Researcher: What surface does this 92-residue minibinder cover? Its target is the exodeoxyribonuclease VII small subunit from unclassified Crocinitomicaceae.

Target: MEDPKDYASAFAELKEILSALQQDEIGVDALAEKVKRAAHLISYCGERLRSTENEVQKVLDELGEEG

Starting binder: MPKKKRDSRDIRRVIRGVLRGIRPKFKILDEIVDILAELYPEFEKKGKEKTKKKVIKKLQKAIREIESIAKIPKKVVRKIKEIIKEEEEEED

Here is the predicted structure of the unmutated complex.
Amino acid sequence: MEDPKDYASAFAELKEILSALQQDEIGVDALAEKVKRAAHLISYCGERLRSTENEVQKVLDELGEEG
Amino acid sequence: MPKKKRDSRDIRRVIRGVLRGIRPKFKILDEIVDILAELYPEFEKKGKEKTKKKVIKKLQKAIREIESIAKIPKKVVRKIKEIIKEEEEEED
């Protein structure tokens, strides 16, 4: 399973899979692969966004303890 | 309560609130990934409309949680700027 190019590409592809599922545009032979791809894309987006949590935690650490 | 002491405490409180808000969202994403991993083999055995509807609901929720997390840094930066601006206006 190939990683997406970047976060924006991953999130766009995830929305495309949802739209295609909702519109019955995915053939029965491709359903499992698209769902597997969607799970991978969700995991990828989550990992990219964990840097946000790390950045927020770093700001908290830099402010130090309240006196 | 002096306003100058407030800026550091207010910033820390905002940041802790942000951290408390996003950690459960990451857990939700992990749970959705696990659920999808259980569901996609059902399509390989047989195609099911019930399974497809479950997948749609999980993808909709994952997208909402991803969008919510992605907007949090902008909220934090804006709140910090508001606190700093308020203190500068009170200097005089």
């Amino acid at each position: 399973m190939e990683d997406p190019k970047d976060y924006a590409s991953a999130f766009a592809e995830l929305k495309e899979i949802l739209s295609a599922l909702q519109q019955d545009e995915i053939g029965v032979d491709a359903l499992a692969e698209k769902v597997k791809r969607a799970a991978h894309l969700i995991s990828y987006c989550g990992e990219r966004l964990r840097s946000t949590e790390n950045e927020v935690q770093k700001v908290l650490d830099e402010l130090g303890e309240e006196g | 309560m002096p306003k100058k002491k407030r800026d550091s405490r207010d910033i820390r409180r905002v940041i802790r609130g942000v951290l408390r808000g996003i950690r459960p969202k990451f857990k939700i994403l992990d749970e959705i990934v696990d659920i999808l991993a259980e569901l996609y083999p059902e399509f390989e055995k047989k195609g099911k409309e019930k399974t497809k509807k479950k997948v749609i609901k999980k993808l909709q929720k994952a997208i909402r949680e991803i969008e919510s997390i992605a907007k949090i840094p902008k909220k934090v930066v804006r709140k910090i700027k508001e606190i700093i601006k308020e203190e500068e206006e009170e200097e005089d």

Modeller: A long, largely hydrophobic strip along the target's helices, edged with charged residues. The binder lays two helices and their connecting loop against it. Every structure and outcome here is a prediction, untested by experiment. Each trial is compared with the parent, the best design so far.

Researcher: Binder F26 touches target G46, L49, R50 and E53; V55 touches target V35; I66 touches target Y7, F11 and C45. Could F26H/V55A/I66D cost the binder some grip?

Modeller: Yes, the predicted grip loosens greatly, and no reliable pose emerges. Placing a charge in a hydrophobic patch while shrinking other nonpolar contacts is plausibly costly, but the mutations' effects can't be separated.

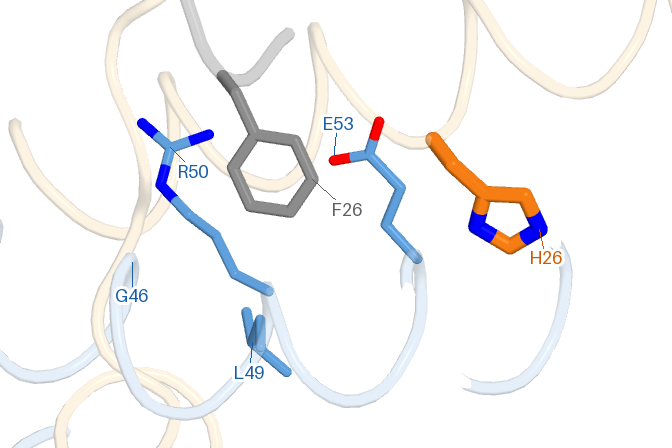
F26H overlaid on the parent's pose, with the old side chain gray, the new orange, and target G46, L49, R50 and E53 blue. Dashes in these pictures mark polar contacts in a single prediction; the text counts only contacts that most of the models share.

Researcher: Characterise the outcome of I66L alone, against target Y7, F11 and C45.

Modeller: Essentially unchanged predicted binding. Leucine loses Y7 but keeps F11 and C45, and its similar size and hydrophobicity probably suffice.

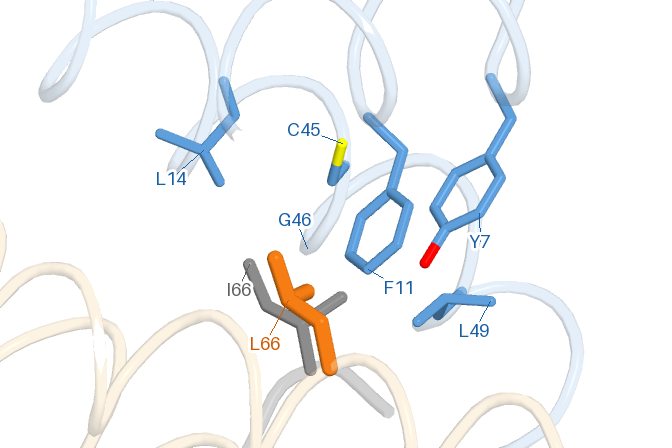
I66L beside target Y7, F11 and C45.

Researcher: Is F26Q, replacing the ring against target G46, L49, R50 and E53, an upgrade over the parent?

Modeller: No, it's a predicted downgrade. Glutamine keeps L49 and R50 and hydrogen-bonds to E53, but loses G46. A broad ring probably fills the space over glycine better than a flexible amide.

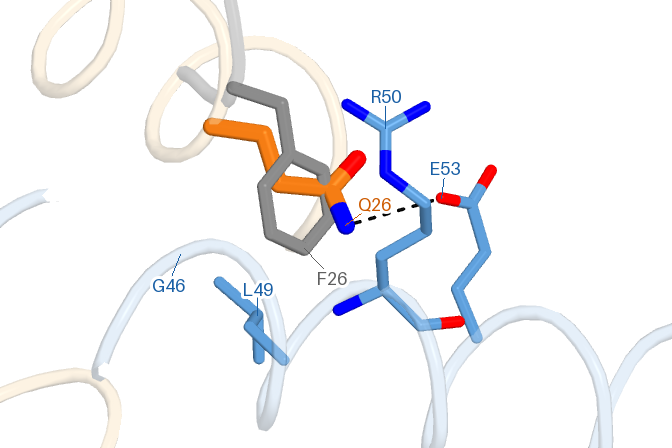
F26Q with target G46, L49, R50 and E53.

Researcher: Binder K52 rests against target L21 and forms a salt bridge with D24. Verdict on K52Q?

Modeller: Neutral, as modelled. Glutamine still touches L21 and hydrogen-bonds to its backbone, while binder K48 gains contacts with target I26 and L31. The salt bridge seems replaceable.

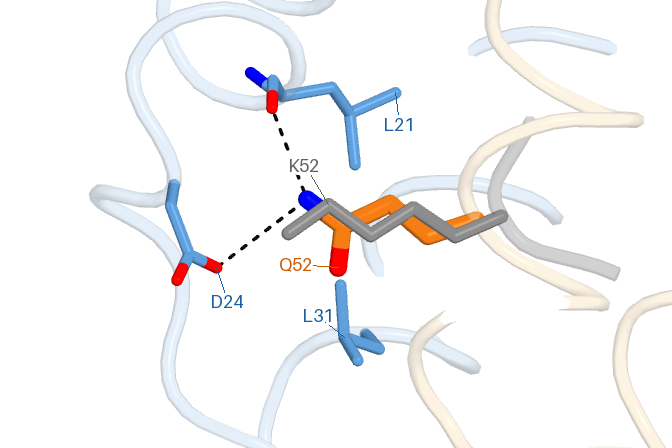
K52Q near target L21, D24 and L31.

Researcher: Is K52F, replacing that same lysine by target L21 and D24, worth synthesizing for tighter binding?

Modeller: No, it's predicted to bind far worse, with no dependable placement on the target. Since glutamine is tolerated, lost charge alone is an unlikely cause; a rigid, bulky ring may not suit this partly polar edge.

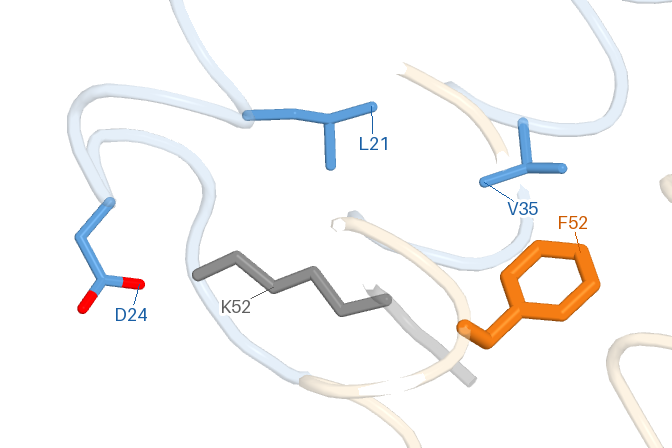
K52F overlaid on the parent's pose, with target L21, D24 and V35.

Researcher: Binder V18 has no stable contact, R23 salt-bridges target E53 and hydrogen-bonds to Q57, and I66 meets target Y7, F11 and C45. Does V18I/R23F/I66F do anything to binding?

Modeller: Yes, it greatly weakens predicted binding. I18 stays uninvolved, and F23 touches target E53 but loses both polar bonds. F66 adds target L14, I42 and L49, plus a backbone hydrogen bond to Y7, while binder F26 loses target G46. Lost polar pairing or crowding could outweigh the added contacts.

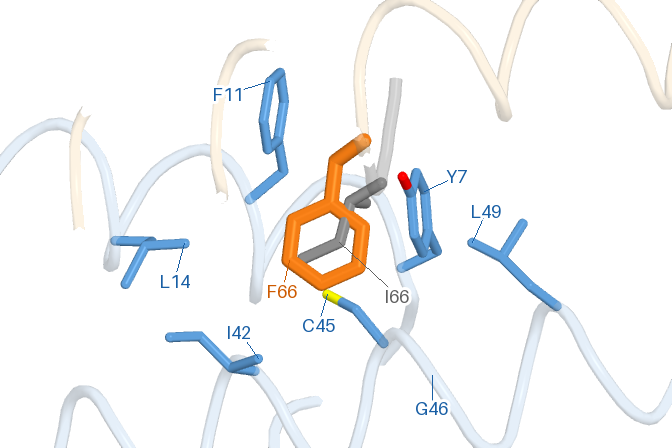
I66F among target Y7, F11, L14, I42, C45 and L49.

Researcher: Binder Y40, late in the first helix, lies against target A32, V35 and K36. Could Y40K cost some grip?

Modeller: No, the modelled grip stays about as before. Lysine makes no lasting contact, though binder K48 reaches target V28. The tyrosine's packing apparently contributes little.

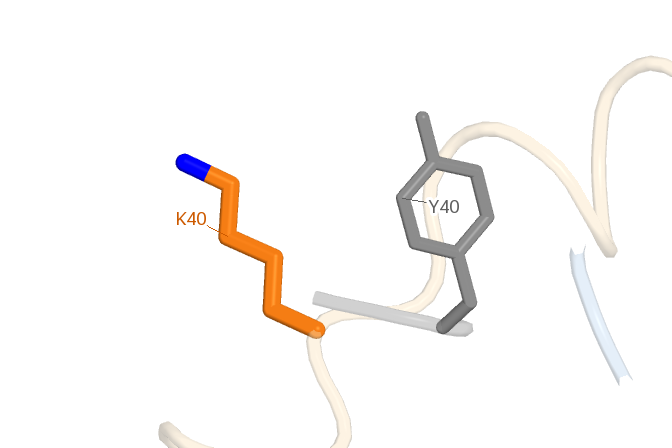
Y40K, with the parent overlaid on the new pose.

Researcher: Binder L19 touches target V56 and Q57, E67 touches target F11, and A70 grazes target Y7 and L49. Characterise L19I/E67Y/A70L.

Modeller: Impaired binding is predicted. I19 and Y67 keep their partners, and L70 presses against target Y7 and F11, but binder F26 loses target G46. Extra bulk may shift the helices, though no single mutation can be blamed.

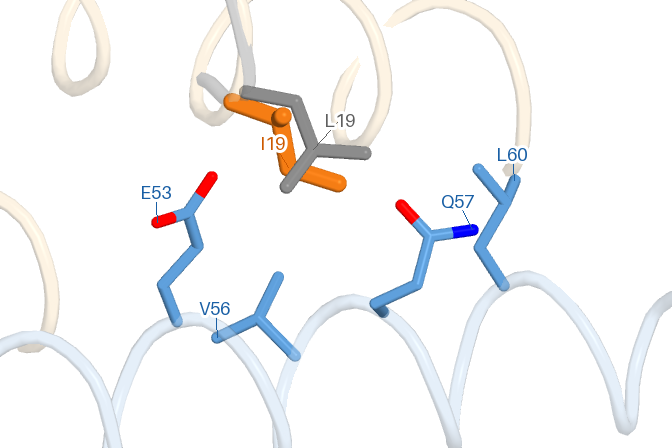
L19I beside target E53, V56, Q57 and L60.

Researcher: Binder S8 and E91 lack steady contacts, while loop residue F43 touches target L31, A32 and V35. Is S8Y/F43V/E91H an upgrade?

Modeller: Yes, a predicted upgrade, and it becomes the parent. Y8 reaches target L63, V43 keeps target L31 and A32, and H91 stays uninvolved. Binder K48 and V55 gain target V28 and L21, respectively. Longer hydrophobic coverage or a better-seated loop could explain it, but neither is isolated.

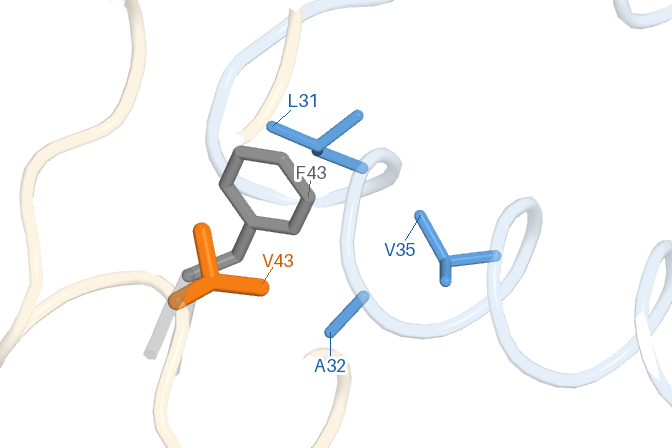
F43V with target L31, A32 and V35.

Researcher: In this parent, binder D30 only brushes target R50. Verdict on D30N?

Modeller: Neutral in the prediction. Asparagine holds no steady contact, and such a marginal charge pairing probably offers little to lose.

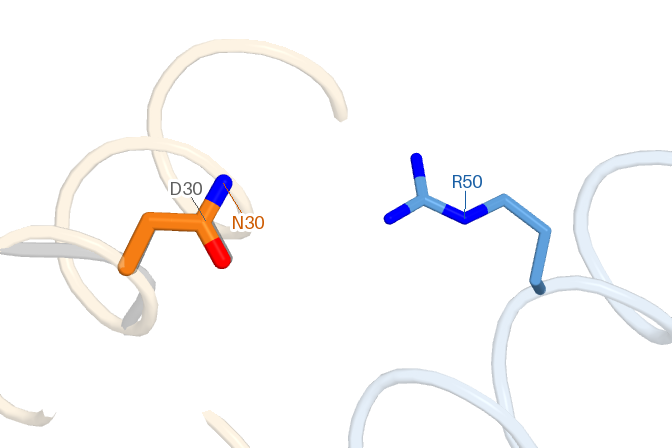
D30N near target R50.

Researcher: Binder R12 touches target L60 and L63, V33 touches target I42 and S43, and I69 touches target L49. Is R12E/V33Y/I69L worth synthesizing?

Modeller: Probably not; predicted binding looks unchanged. E12 keeps target L60, Y33 trades target I42 for A39, and L69 keeps target L49. Enough packing seems to survive.

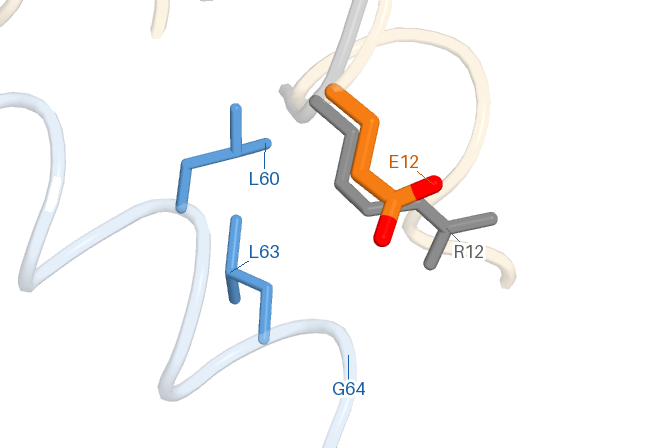
R12E beside target L60, L63 and G64.

Researcher: Binder P73, in the second helix, touches target T52. Does P73L do anything to binding?

Modeller: Yes, it strengthens predicted binding and is carried forward. Leucine spans target L49, T52 and E53, while binder R16 gains a salt bridge with target D61. The longer side chain probably fills spare room, and removing proline may also steady the helix by restoring a backbone hydrogen-bond donor.

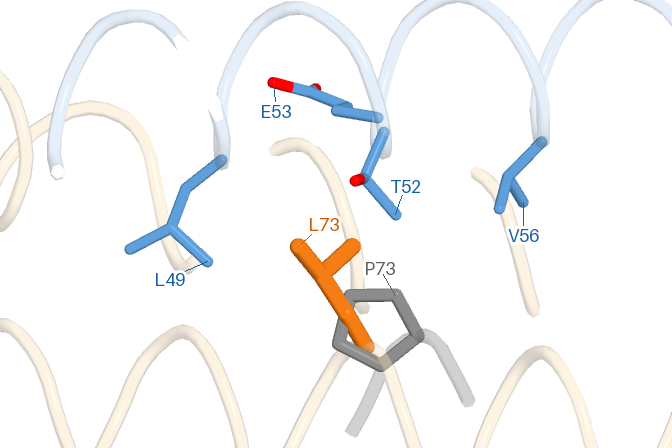
P73L with target L49, T52, E53 and V56.

Researcher: Binder I80 sits against target L60. Could I80L loosen the grip?

Modeller: No, the expected grip holds about level. Leucine meets target V56 and V59 instead, apparently an even hydrophobic exchange.

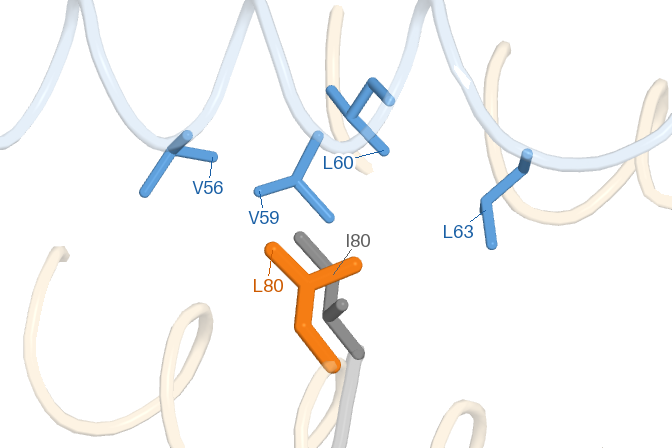
I80L among target V56, V59, L60 and L63.

Researcher: Binder E87 has no regular partner on the target. Characterise E87H.

Modeller: Unchanged binding, as computed. Histidine finds no partner either, so the position probably lies outside the interface.

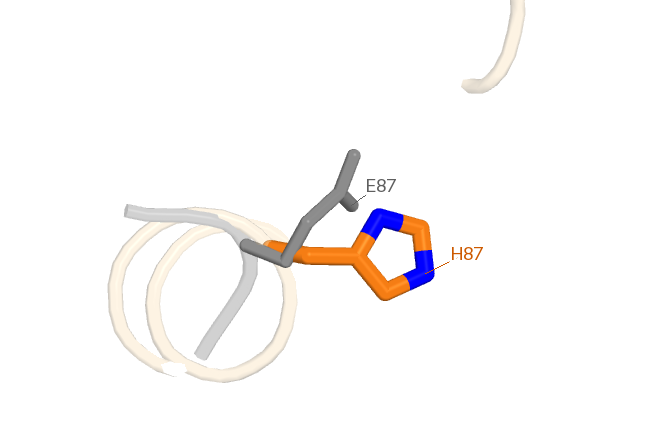
E87H on the binder.

Researcher: Binder Y40 covers target A32, V35 and K36, I56 covers target L18, L21 and Q22, and E87 is unengaged. Is Y40A/I56V/E87H an upgrade?

Modeller: No, it's a predicted sideways move. A40 loses target A32, which binder E44 picks up; V56 loses target L21; H87 stays free. The smaller side chains seem to retain adequate packing.

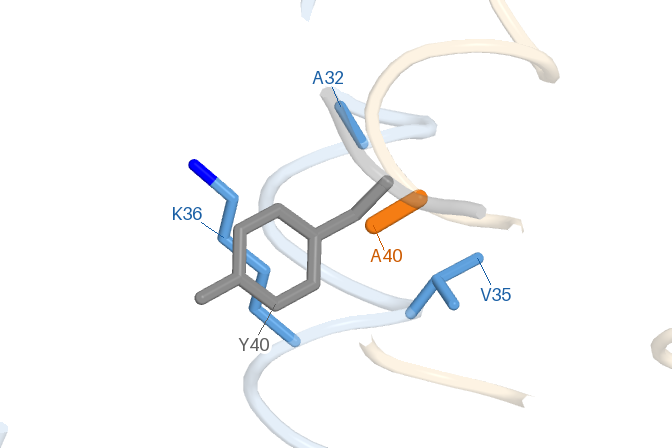
Y40A beside target A32, V35 and K36.

Researcher: Binder L59 contacts target L18 and A38. Verdict on L59I?

Modeller: Predicted to be neutral. Isoleucine keeps both and adds target L14, suggesting that either isomer fills this hydrophobic spot adequately.

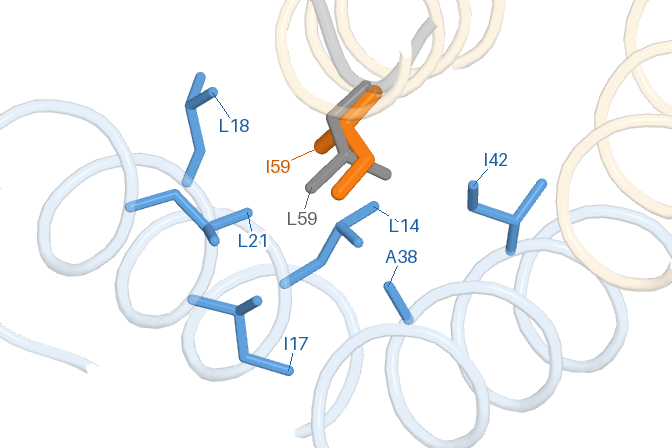
L59I among target L14, L18 and A38.

Researcher: Binder I63 lies against target F11, L14, K15 and L18. Is I63E worth synthesizing for tighter binding?

Modeller: Probably not; modelled binding barely moves. Glutamate keeps F11 and K15 but loses both leucines. The nearby lysine might help accommodate its charge, though the contacts don't really explain this tolerance.

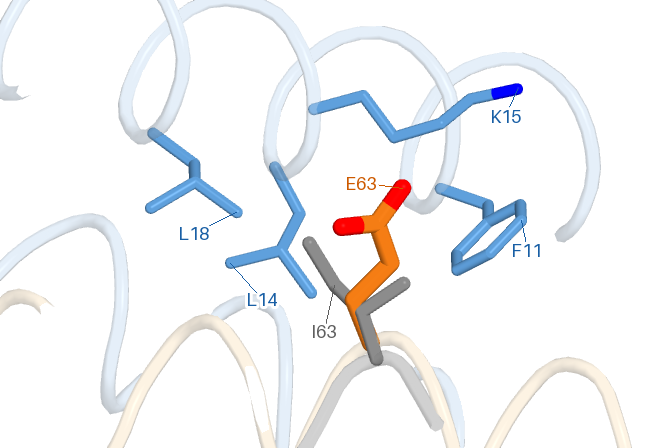
I63E with target F11, L14, K15 and L18.

Researcher: Does Y40A alone, removing the ring from target A32, V35 and K36, do anything?

Modeller: Not really, it's neutral in the prediction. Alanine keeps V35 and K36. Binder E44 reaches target V28 and hydrogen-bonds to the backbone of A32, perhaps compensating.

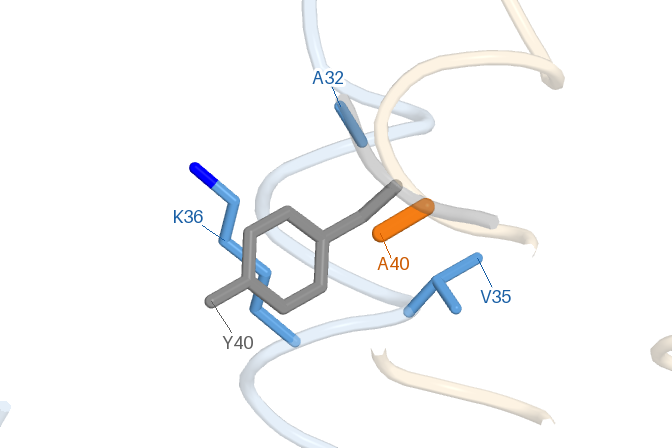
Y40A near target A32, V35 and K36.

Researcher: Binder I69 leans on target L49. Could I69V cost some grip?

Modeller: No, the predicted grip stays much the same. Valine still reaches L49, so isoleucine's extra carbon seems unnecessary.

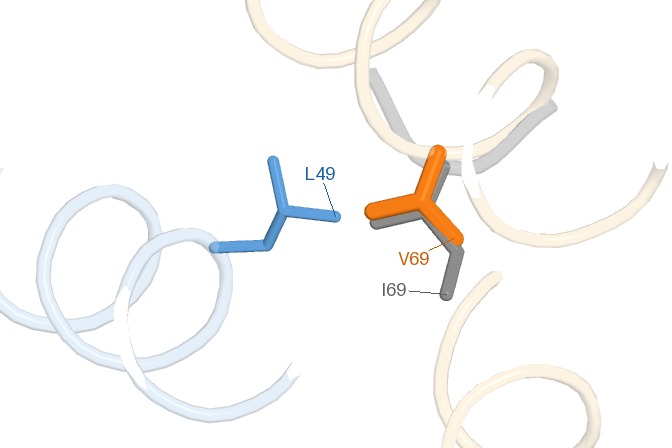
I69V beside target L49.

Researcher: Which design is best overall?

Modeller: The one carrying S8Y/F43V/P73L/E91H. It is predicted to bind better than the start, with a confidently modelled interface.

Final binder: MPKKKRDYRDIRRVIRGVLRGIRPKFKILDEIVDILAELYPEVEKKGKEKTKKKVIKKLQKAIREIESIAKILKKVVRKIKEIIKEEEEEHD

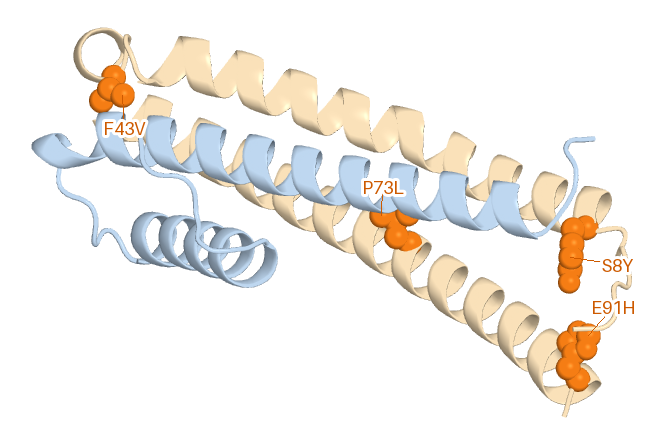
The final complex, with the target pale blue, the binder pale orange and side chains that differ from the start as orange spheres.

Researcher: What does this target want from a binder?

Modeller: The predictions favor hydrophobic coverage around target G46, L49 and T52, with phenylalanine at binder position 26 and leucine rather than proline at 73. Binder 66 suits isoleucine or leucine against target F11 and C45, while binder 52 suits a flexible polar side chain, lysine or glutamine, beside target L21. Binder Y8, V43 and H91 are favored as a set, with only the first two touching the target. Binder positions 30, 40, 59, 63, 69, 80 and 87 tolerate the substitutions tried, without predicted gain.

The predictions argue against glutamine at binder 26 and phenylalanine at 52. Aspartate or phenylalanine at 66, losing R23's polar bonds and adding bulk at 70 also warrant caution, though each appears only alongside other mutations.